# A helical minibinder against a DUF4351 protein from Lautropia

The starting design was a minibinder of 93 residues, folded into four helices and set against a largely helical surface of a DUF4351 domain-containing protein from Lautropia.

The target sequence, which may be a single domain of that protein: MGAFTQRWLEQGRQEGIRQGVQQGILQGRESGREEGIQLGEERGRQEGIQLGAERTQRRILAKLLVSRFGPLDTVTEQRLQQASLEQMDRWTDQALTAQRLDEVFRLQ

The starting binder: PSEEEKEKIKELEEKIEEAVDYIESLIEELPLSEEMLKEIDELGILLYSMKSSRLRLAIVVIILSELAKVADPETKKKIEETIEALLEFIKKQ

Predicted starting complex, target first:
Amino acid sequence: MGAFTQRWLEQGRQEGIRQGVQQGILQGRESGREEGIQLGEERGRQEGIQLGAERTQRRILAKLLVSRFGPLDTVTEQRLQQASLEQMDRWTDQALTAQRLDEVFRLQ
Amino acid sequence: PSEEEKEKIKELEEKIEEAVDYIESLIEELPLSEEMLKEIDELGILLYSMKSSRLRLAIVVIILSELAKVADPETKKKIEETIEALLEFIKKQ
């Protein structure tokens, strides 16, 4: 493993650990005397983790589509901006196997 | 997951590792600009932050596609064949 991939491994592992620790903290918390405040903070952290995951998946999917099918038109860009994490997960899988762009967005 | 599904994931991870080794050799061989190296570095960090093998495969394909843009015709053909083999492998899953 060369210098580039070793740095990738270290920094990518640290990012994955950071995300897992955040989720573990949220799941491990128990309610207490300040239950209302803690619930609000937990929801904020959960929403931030969800938005980060959606942004990352959208970025990967967009780059994959461009790599395989060329520049995206306006309709496709709008689909990506409006997509849920579940839709993007399915579309990523389809983008790996599809021969044409329209096959990626076909619902099954 | 079933034993068959675990074996398929293991095979996919082996293909990804082989492709990463190839990517590293390409980075050392090809005339990459500072901007391109930075972009590939960001993608490589992203690659190792993902837990999903399919997402990692997607990122491998993205990196190979970027490298193909600056490769000589012979290397570009080999990169494109590598991408096609990876995509064909995942279609069989």

All structures and outcomes described here were computed, so each verdict reflects a predicted interface and not a measured affinity.

The binder engaged the target in several places. Its helices 1 and 2 met the target's N-terminal stretch, where binder I27, I40, I45 and Y48 surrounded target W8. Binder D41 formed a hydrogen bond to that tryptophan and a salt bridge with target R7, while binder E24 hydrogen-bonded to target T5 and the backbone of G2. In the middle, binder helix 3 laid hydrophobic side chains over target I60 and L64, flanked by salt bridges from binder E39 to target K63 and from binder E42 to target R59. On helix 4, binder L87 reached target R68 and L96, and binder K91 reached target T97.

## Helix 4 and the helix 2 face around target W8

Trial 1 made the mutation I90M on binder helix 4, where the isoleucine only grazed target L96 and T97. By the model, the variant was about as likely to bind as the starting design, and it was not kept. The methionine was just as marginal a contact, which suggests that exchanging one hydrophobic side chain for another mattered little at this rim. Elsewhere, binder R54 settled against target D93 in a salt bridge, with no net benefit.

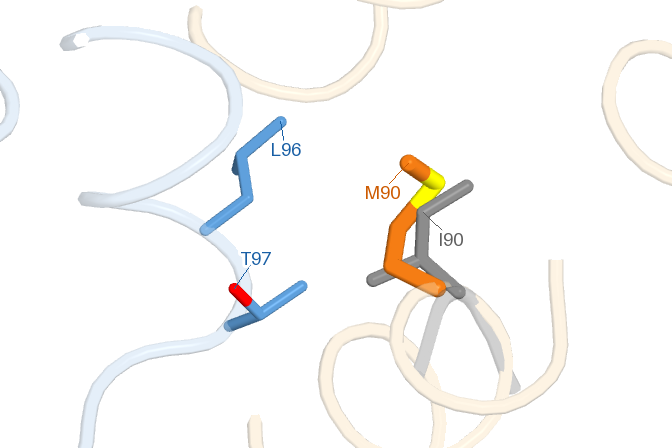
I90M beside target L96 and T97, with the old side chain in gray, the new one in orange and target residues in blue. The close-ups each come from a single predicted structure, whose polar contacts are dashed; the description keeps to bonds found in a majority of the models.

In trial 2, G44A added a methyl group on binder helix 2, at a glycine that lay just within reach of target W8. The mutation was computed to be unfavorable. The alanine did press against the indole, but the pose shifted: binder D41 lost its hydrogen bond to target W8, binder L46 left target I60, and binder Y48 left target L9. A salt bridge from binder R54 to target D93 did not make up for this. Probably the glycine had supplied the room that the tryptophan needed to sit among its neighbors.

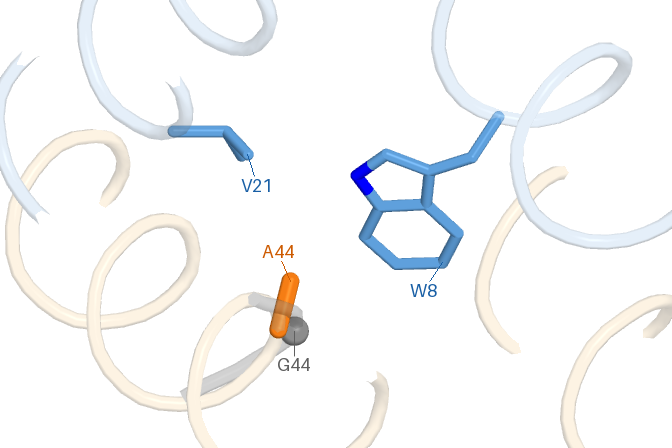
G44A with target W8 and V21, the old binder superimposed on the new pose.

Trial 3, L37A, shortened a leucine earlier in helix 2 that had no consistent contact with the target. Expected affinity was essentially unchanged, and the starting design remained the best so far. The alanine made no lasting contact either, as would suit a position outside the working interface. The bridge between binder R54 and target D93 appeared again.

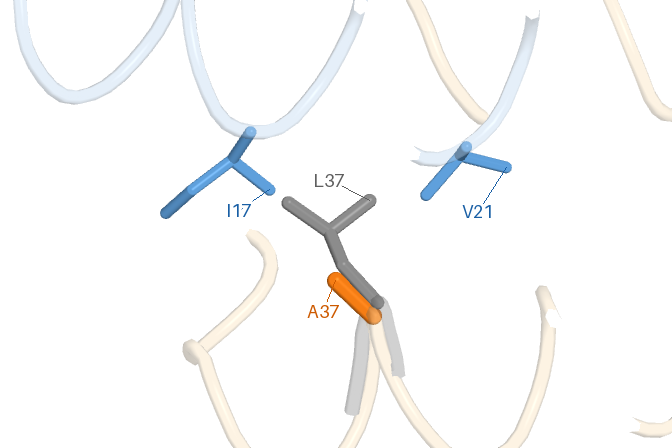
L37A with target I17 and V21, the old binder overlaid on the new pose.

Trial 4 combined I40V/Y48W/K91M. On binder helix 2, I40 had rested on target W8 and Y48 on target W8 and L9, while on helix 4, K91 had leaned on target T97. The result was expected to be a weaker binder than the starting design. Yet every replacement kept those partners, the new tryptophan also reached target G12, and binder D21 gained a hydrogen bond to the backbone of target M1. The contacts did not explain the decline, and no single mutation could be blamed.

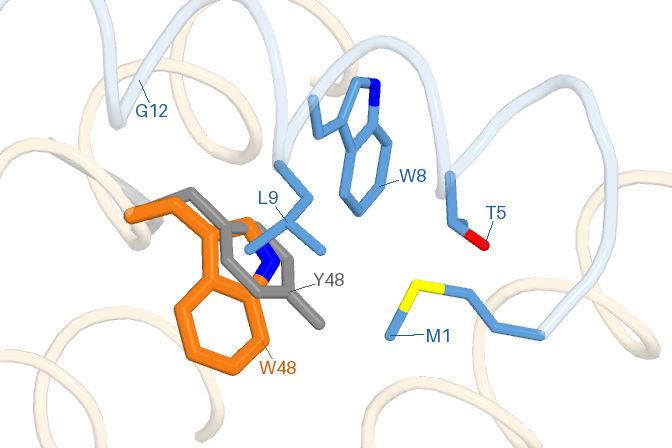
Y48W, one of the mutations in trial 4, with target M1, T5, W8, L9 and G12.

Trial 5 changed that lysine alone, with K91Y putting an aromatic ring where a flexible chain had lain along target T97. This was expected to reduce affinity, and the lysine stayed. The tyrosine only skimmed the threonine, so a plausible reading is that the rigid ring could not follow the surface as closely.

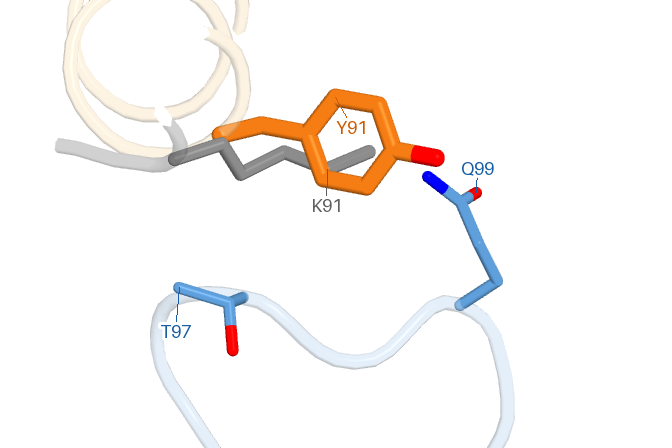
K91Y next to target T97 and Q99.

## Helix 3 and the end of helix 2

In trial 6, L57V altered a binder helix 3 residue in glancing contact with target L96. The mutation was computed to be neutral and was not carried forward. Valine brushed the same leucine just as lightly, so the shorter side chain apparently had little to lose.

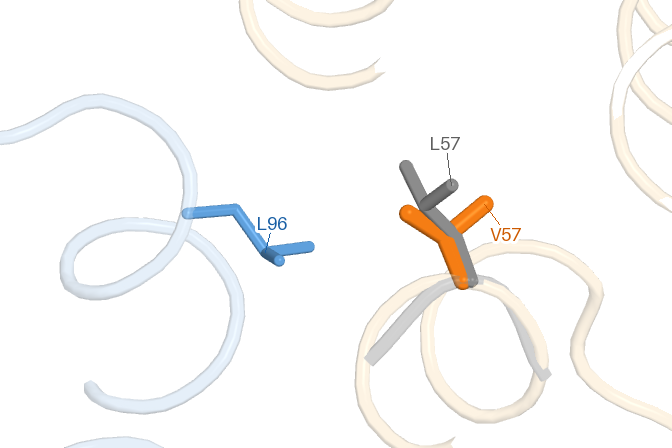
L57V alongside target L96.

Trial 7 placed a charge near the end of binder helix 2 with S49D, where the serine had sat against target G12. The model made this design neither more nor less likely to bind, leaving the starting design in place. The aspartate kept the glycine contact. Binder M50 also met target T56, binder L55 met target Q57, and binder R54 bridged to target D93, showing that added contacts did not necessarily improve the prediction.

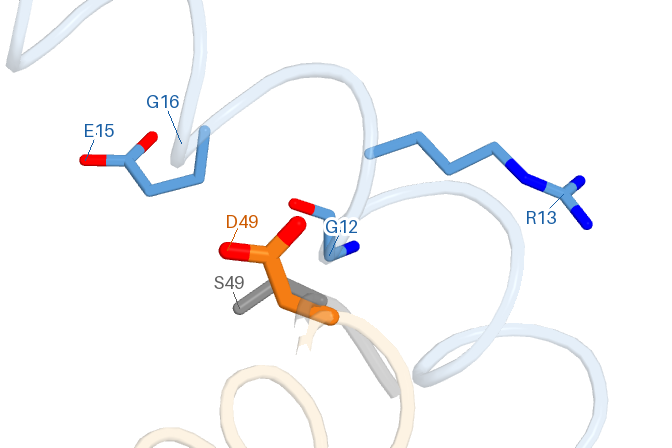
S49D with target G12, R13, E15 and G16.

Trial 8, Y48V/S65T/I90M, spanned binder helices 2, 3 and 4. Y48 had covered target W8 and L9, S65 had scarcely reached target S67, and I90 had lain at the fringe of target L96 and T97. Together the mutations were expected to enhance affinity, and all three were carried forward in the new best design so far.

Binder V48 retained the tyrosine's partners with much less bulk, T65 made fuller contact with target S67, and M90 stayed peripheral. Binder E24 gained a hydrogen bond to the backbone of target T5, and binder R54 lay against target D93 in a salt bridge. The compact valine or threonine's extra methyl group may have improved the fit, but neither was tested alone. I90M by itself had been neutral, even with the same salt bridge present.

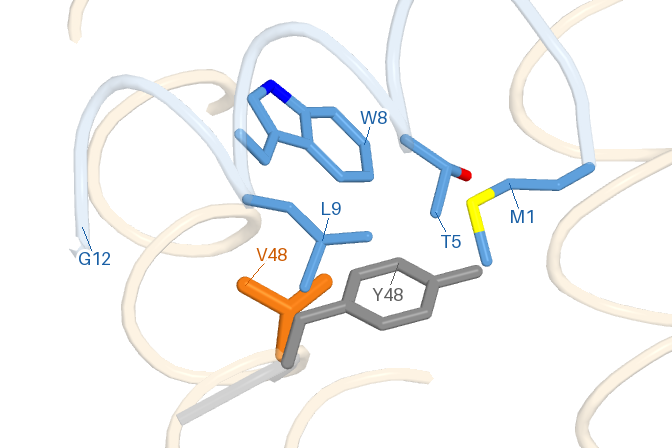
Y48V, one of the mutations in trial 8, with target M1, T5, W8, L9 and G12.

## The surface around target L64 and R68

Trial 9 introduced I62W on binder helix 3, at an isoleucine nestled against target K63 and L64. By the model, this variant was far less likely to bind than the best design so far. It could not be placed reliably on the target, so there were no new contacts to interpret. The likeliest inference is that an indole was too large for a closely fitted spot between helices.

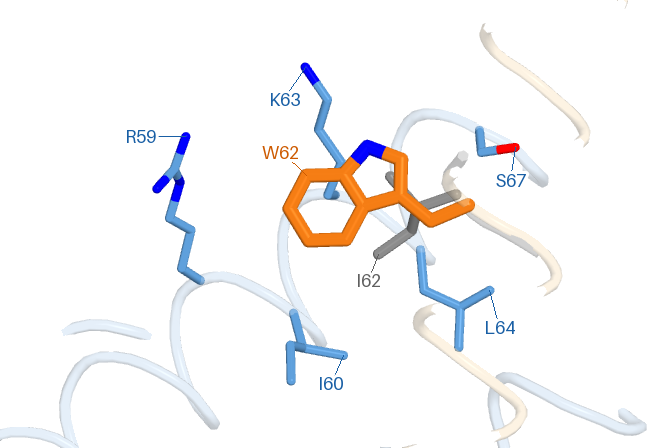
I62W with target R59, I60, K63, L64 and S67.

In trial 10, L87W replaced the binder helix 4 leucine that lay against target R68 and L96. It was computed to be strongly unfavorable and was discarded. The tryptophan kept both neighbors and even donated a hydrogen bond to the backbone of target L96. Farther away, however, binder E42 lost its salt bridge with target R59, and binder A58 came off target L64. The larger ring may have wedged the surfaces apart, gaining a local interaction at the expense of the central interface.

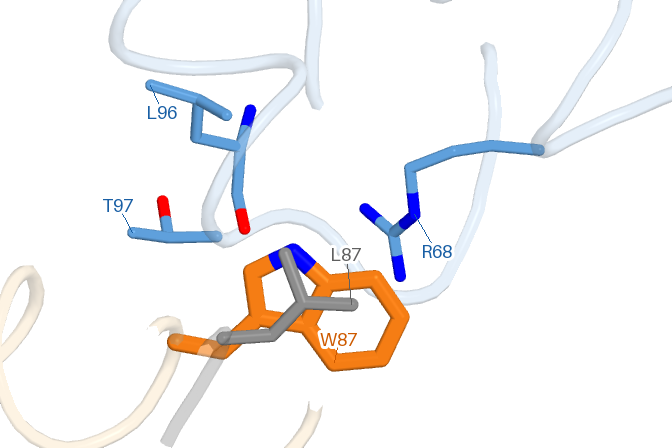
L87W among target R68, L96 and T97.

## The acidic patch at target D89 and D93

Trial 11 made R54Y on binder helix 3. In the best design so far, this arginine rested against target D93 and formed a salt bridge with it. The variant was expected to be a much weaker binder. Tyrosine still touched the aspartate but could not pair with its charge, which suggests that this acidic part of the target called for a cation and that contact alone was a poor substitute.

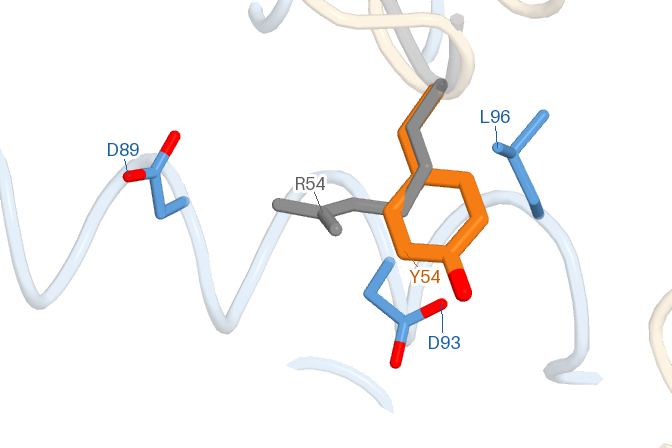
R54Y facing target D89, D93 and L96.

Trial 12 exchanged the same arginine, the partner of target D93, for lysine. R54K was computed to be favorable and became part of the best design so far. The lysine formed salt bridges with both target D89 and D93, hydrogen-bonded to the backbone of D89, and lay along target T92, D93 and L96. Binder E24 also picked up a hydrogen bond to the backbone of target G2. Taken with the tyrosine result, this implied that charge and shape both mattered: lysine's compact ammonium group seemed to fit between the aspartates in a way that arginine's broad guanidinium had not.

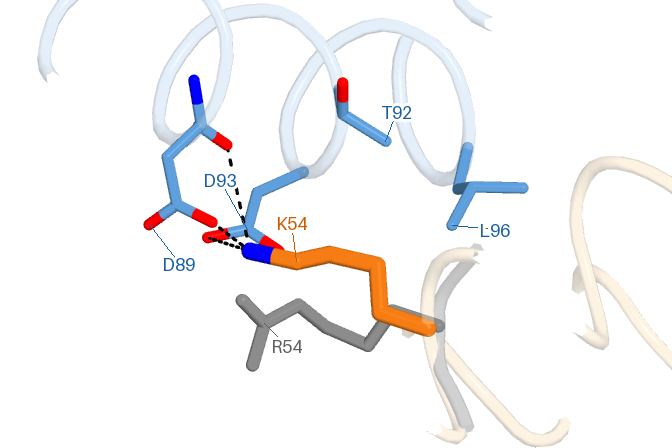
R54K facing target D89, T92, D93 and L96.

## Helix 2 along the target's N-terminal helix

In trial 13, I45V removed a carbon from a binder side chain that contacted target W8 and Q11. The design was expected to bind about as well as before, and isoleucine was retained. Valine reached the same residues, so a slightly smaller branched hydrophobic group appeared sufficient on this side of the tryptophan.

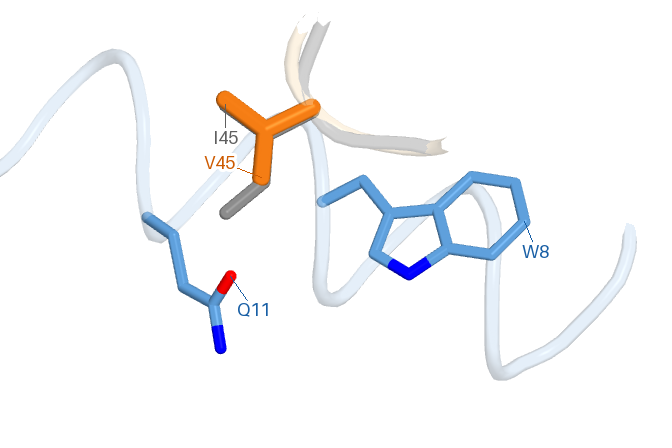
I45V against target W8 and Q11.

Trial 14, S49A, took the hydroxyl from a binder serine that by now had no persistent target contact. Predicted affinity hardly moved, and the mutation was not adopted. Alanine likewise stayed clear of the target, and the hydrogen bond from binder E24 to the backbone of target G2 disappeared without evident cost. Since aspartate had also been neutral, binder position 49 looked permissive.

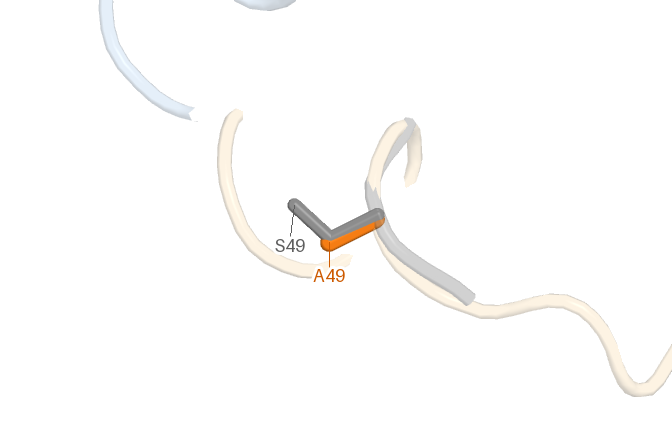
S49A on the binder, with no target residue near enough to be drawn.

## Helix 4 at target T97, and the central contacts

Trial 15 put a short, branched side chain on binder helix 4 with K91V, replacing the lysine that leaned on target T97. The computed effect was neutral, so the best design so far stood. Valine preserved the threonine contact, and binder E39 regained a salt bridge with target K63. A positive charge was thus apparently dispensable here, consistent with the idea that tyrosine had suffered from its fit.

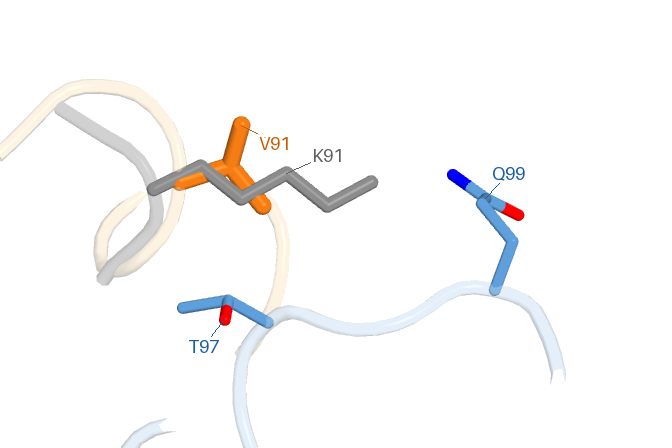
K91V near target T97 and Q99.

In trial 16, K91R gave that same contact with target T97 to a longer basic side chain. The model rated the design more likely to bind, and the mutation was carried forward. Arginine kept the contact and added a hydrogen bond to the backbone of target T97, although it also came close to the like charge of target R68. Presumably the hydrogen bond, allowed by the reach of the guanidinium group, outweighed that repulsion. None of the other residues tried at this position had made it.

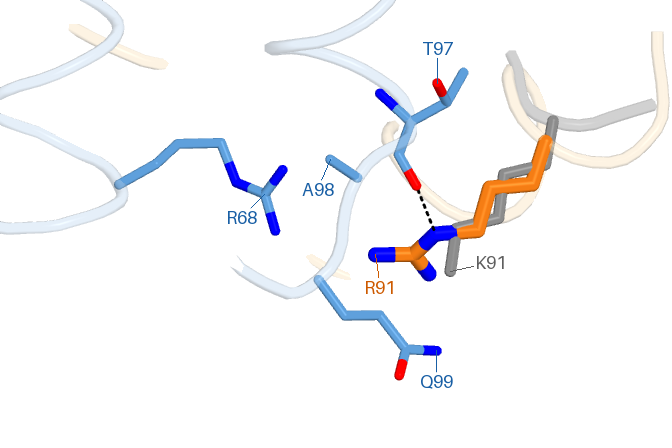
K91R with target R68, T97, A98 and Q99.

Trial 17 combined L43Q/I59V/M90L across binder helices 2, 3 and 4. L43 had rested on target K63, I59 had contacted target I60, and M90 had only brushed target L96 and T97. The combination was expected to reduce affinity and was not kept.

The glutamine made only faint contact with target R59 and K63, the valine stayed on target I60, and the leucine sat more firmly on target L96 and T97. Binder L46 gained contact with target I60, and binder E24 traded its backbone hydrogen bond at target G2 for ones at target A3 and F4. Losing the hydrophobic cover over the aliphatic stem of target K63 is one possible cause, but the mutations were not separated.

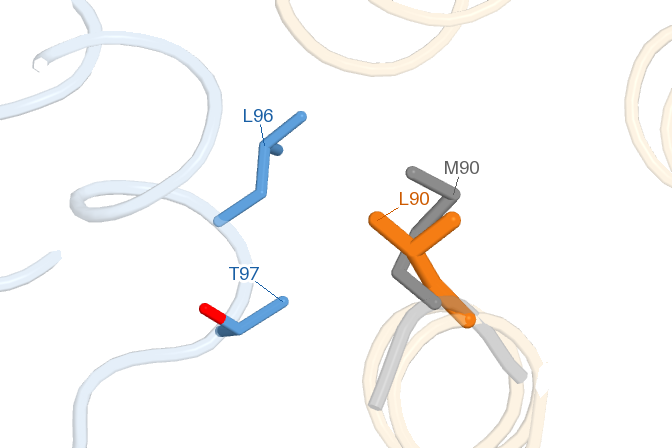
M90L, one of the mutations in trial 17, beside target L96 and T97.

## The whole interface

The best design overall came from trial 16 and carried Y48V/R54K/S65T/I90M/K91R. It was expected to be a far stronger binder than the starting design, and its interface was predicted with confidence.

Its sequence: PSEEEKEKIKELEEKIEEAVDYIESLIEELPLSEEMLKEIDELGILLVSMKSSKLRLAIVVIILTELAKVADPETKKKIEETIEALLEFMRKQ

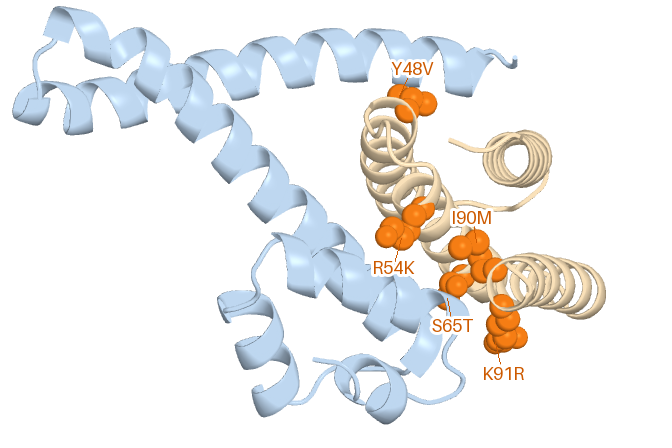
The final complex, with the target in pale blue, the binder in pale orange and the side chains that differ from the start as orange spheres.

The predictions favored a binder that met this target with modestly sized aliphatic side chains, bordered by well-placed charges. Around target W8, that meant binder I27, isoleucine or valine at position 45, and a glycine at 44 to leave room, with binder E24 and D41 supplying polar contacts to the target's N-terminal stretch. In the center, binder L43, A58, I59, V61 and I62 covered target I60, K63 and L64, while binder E42 paired with target R59 and binder L87 met target R68 and L96. Several of these were never mutated, so their roles rested on the modelled structure alone, and binder V48 and T65 were favored only as part of a combination.

The clearest individual gains lay toward the target's C-terminus: a lysine at binder position 54 to engage target D89 and D93, and an arginine at binder position 91 to reach the backbone of target T97. Binder positions 37, 49, 57 and 90 were indifferent to the single mutations tried. The predictions argued against filling the space at binder G44, against tyrosine at binder position 91, and most strongly against tryptophan at binder position 62 or 87 or trading the positive charge at 54 for an aromatic ring.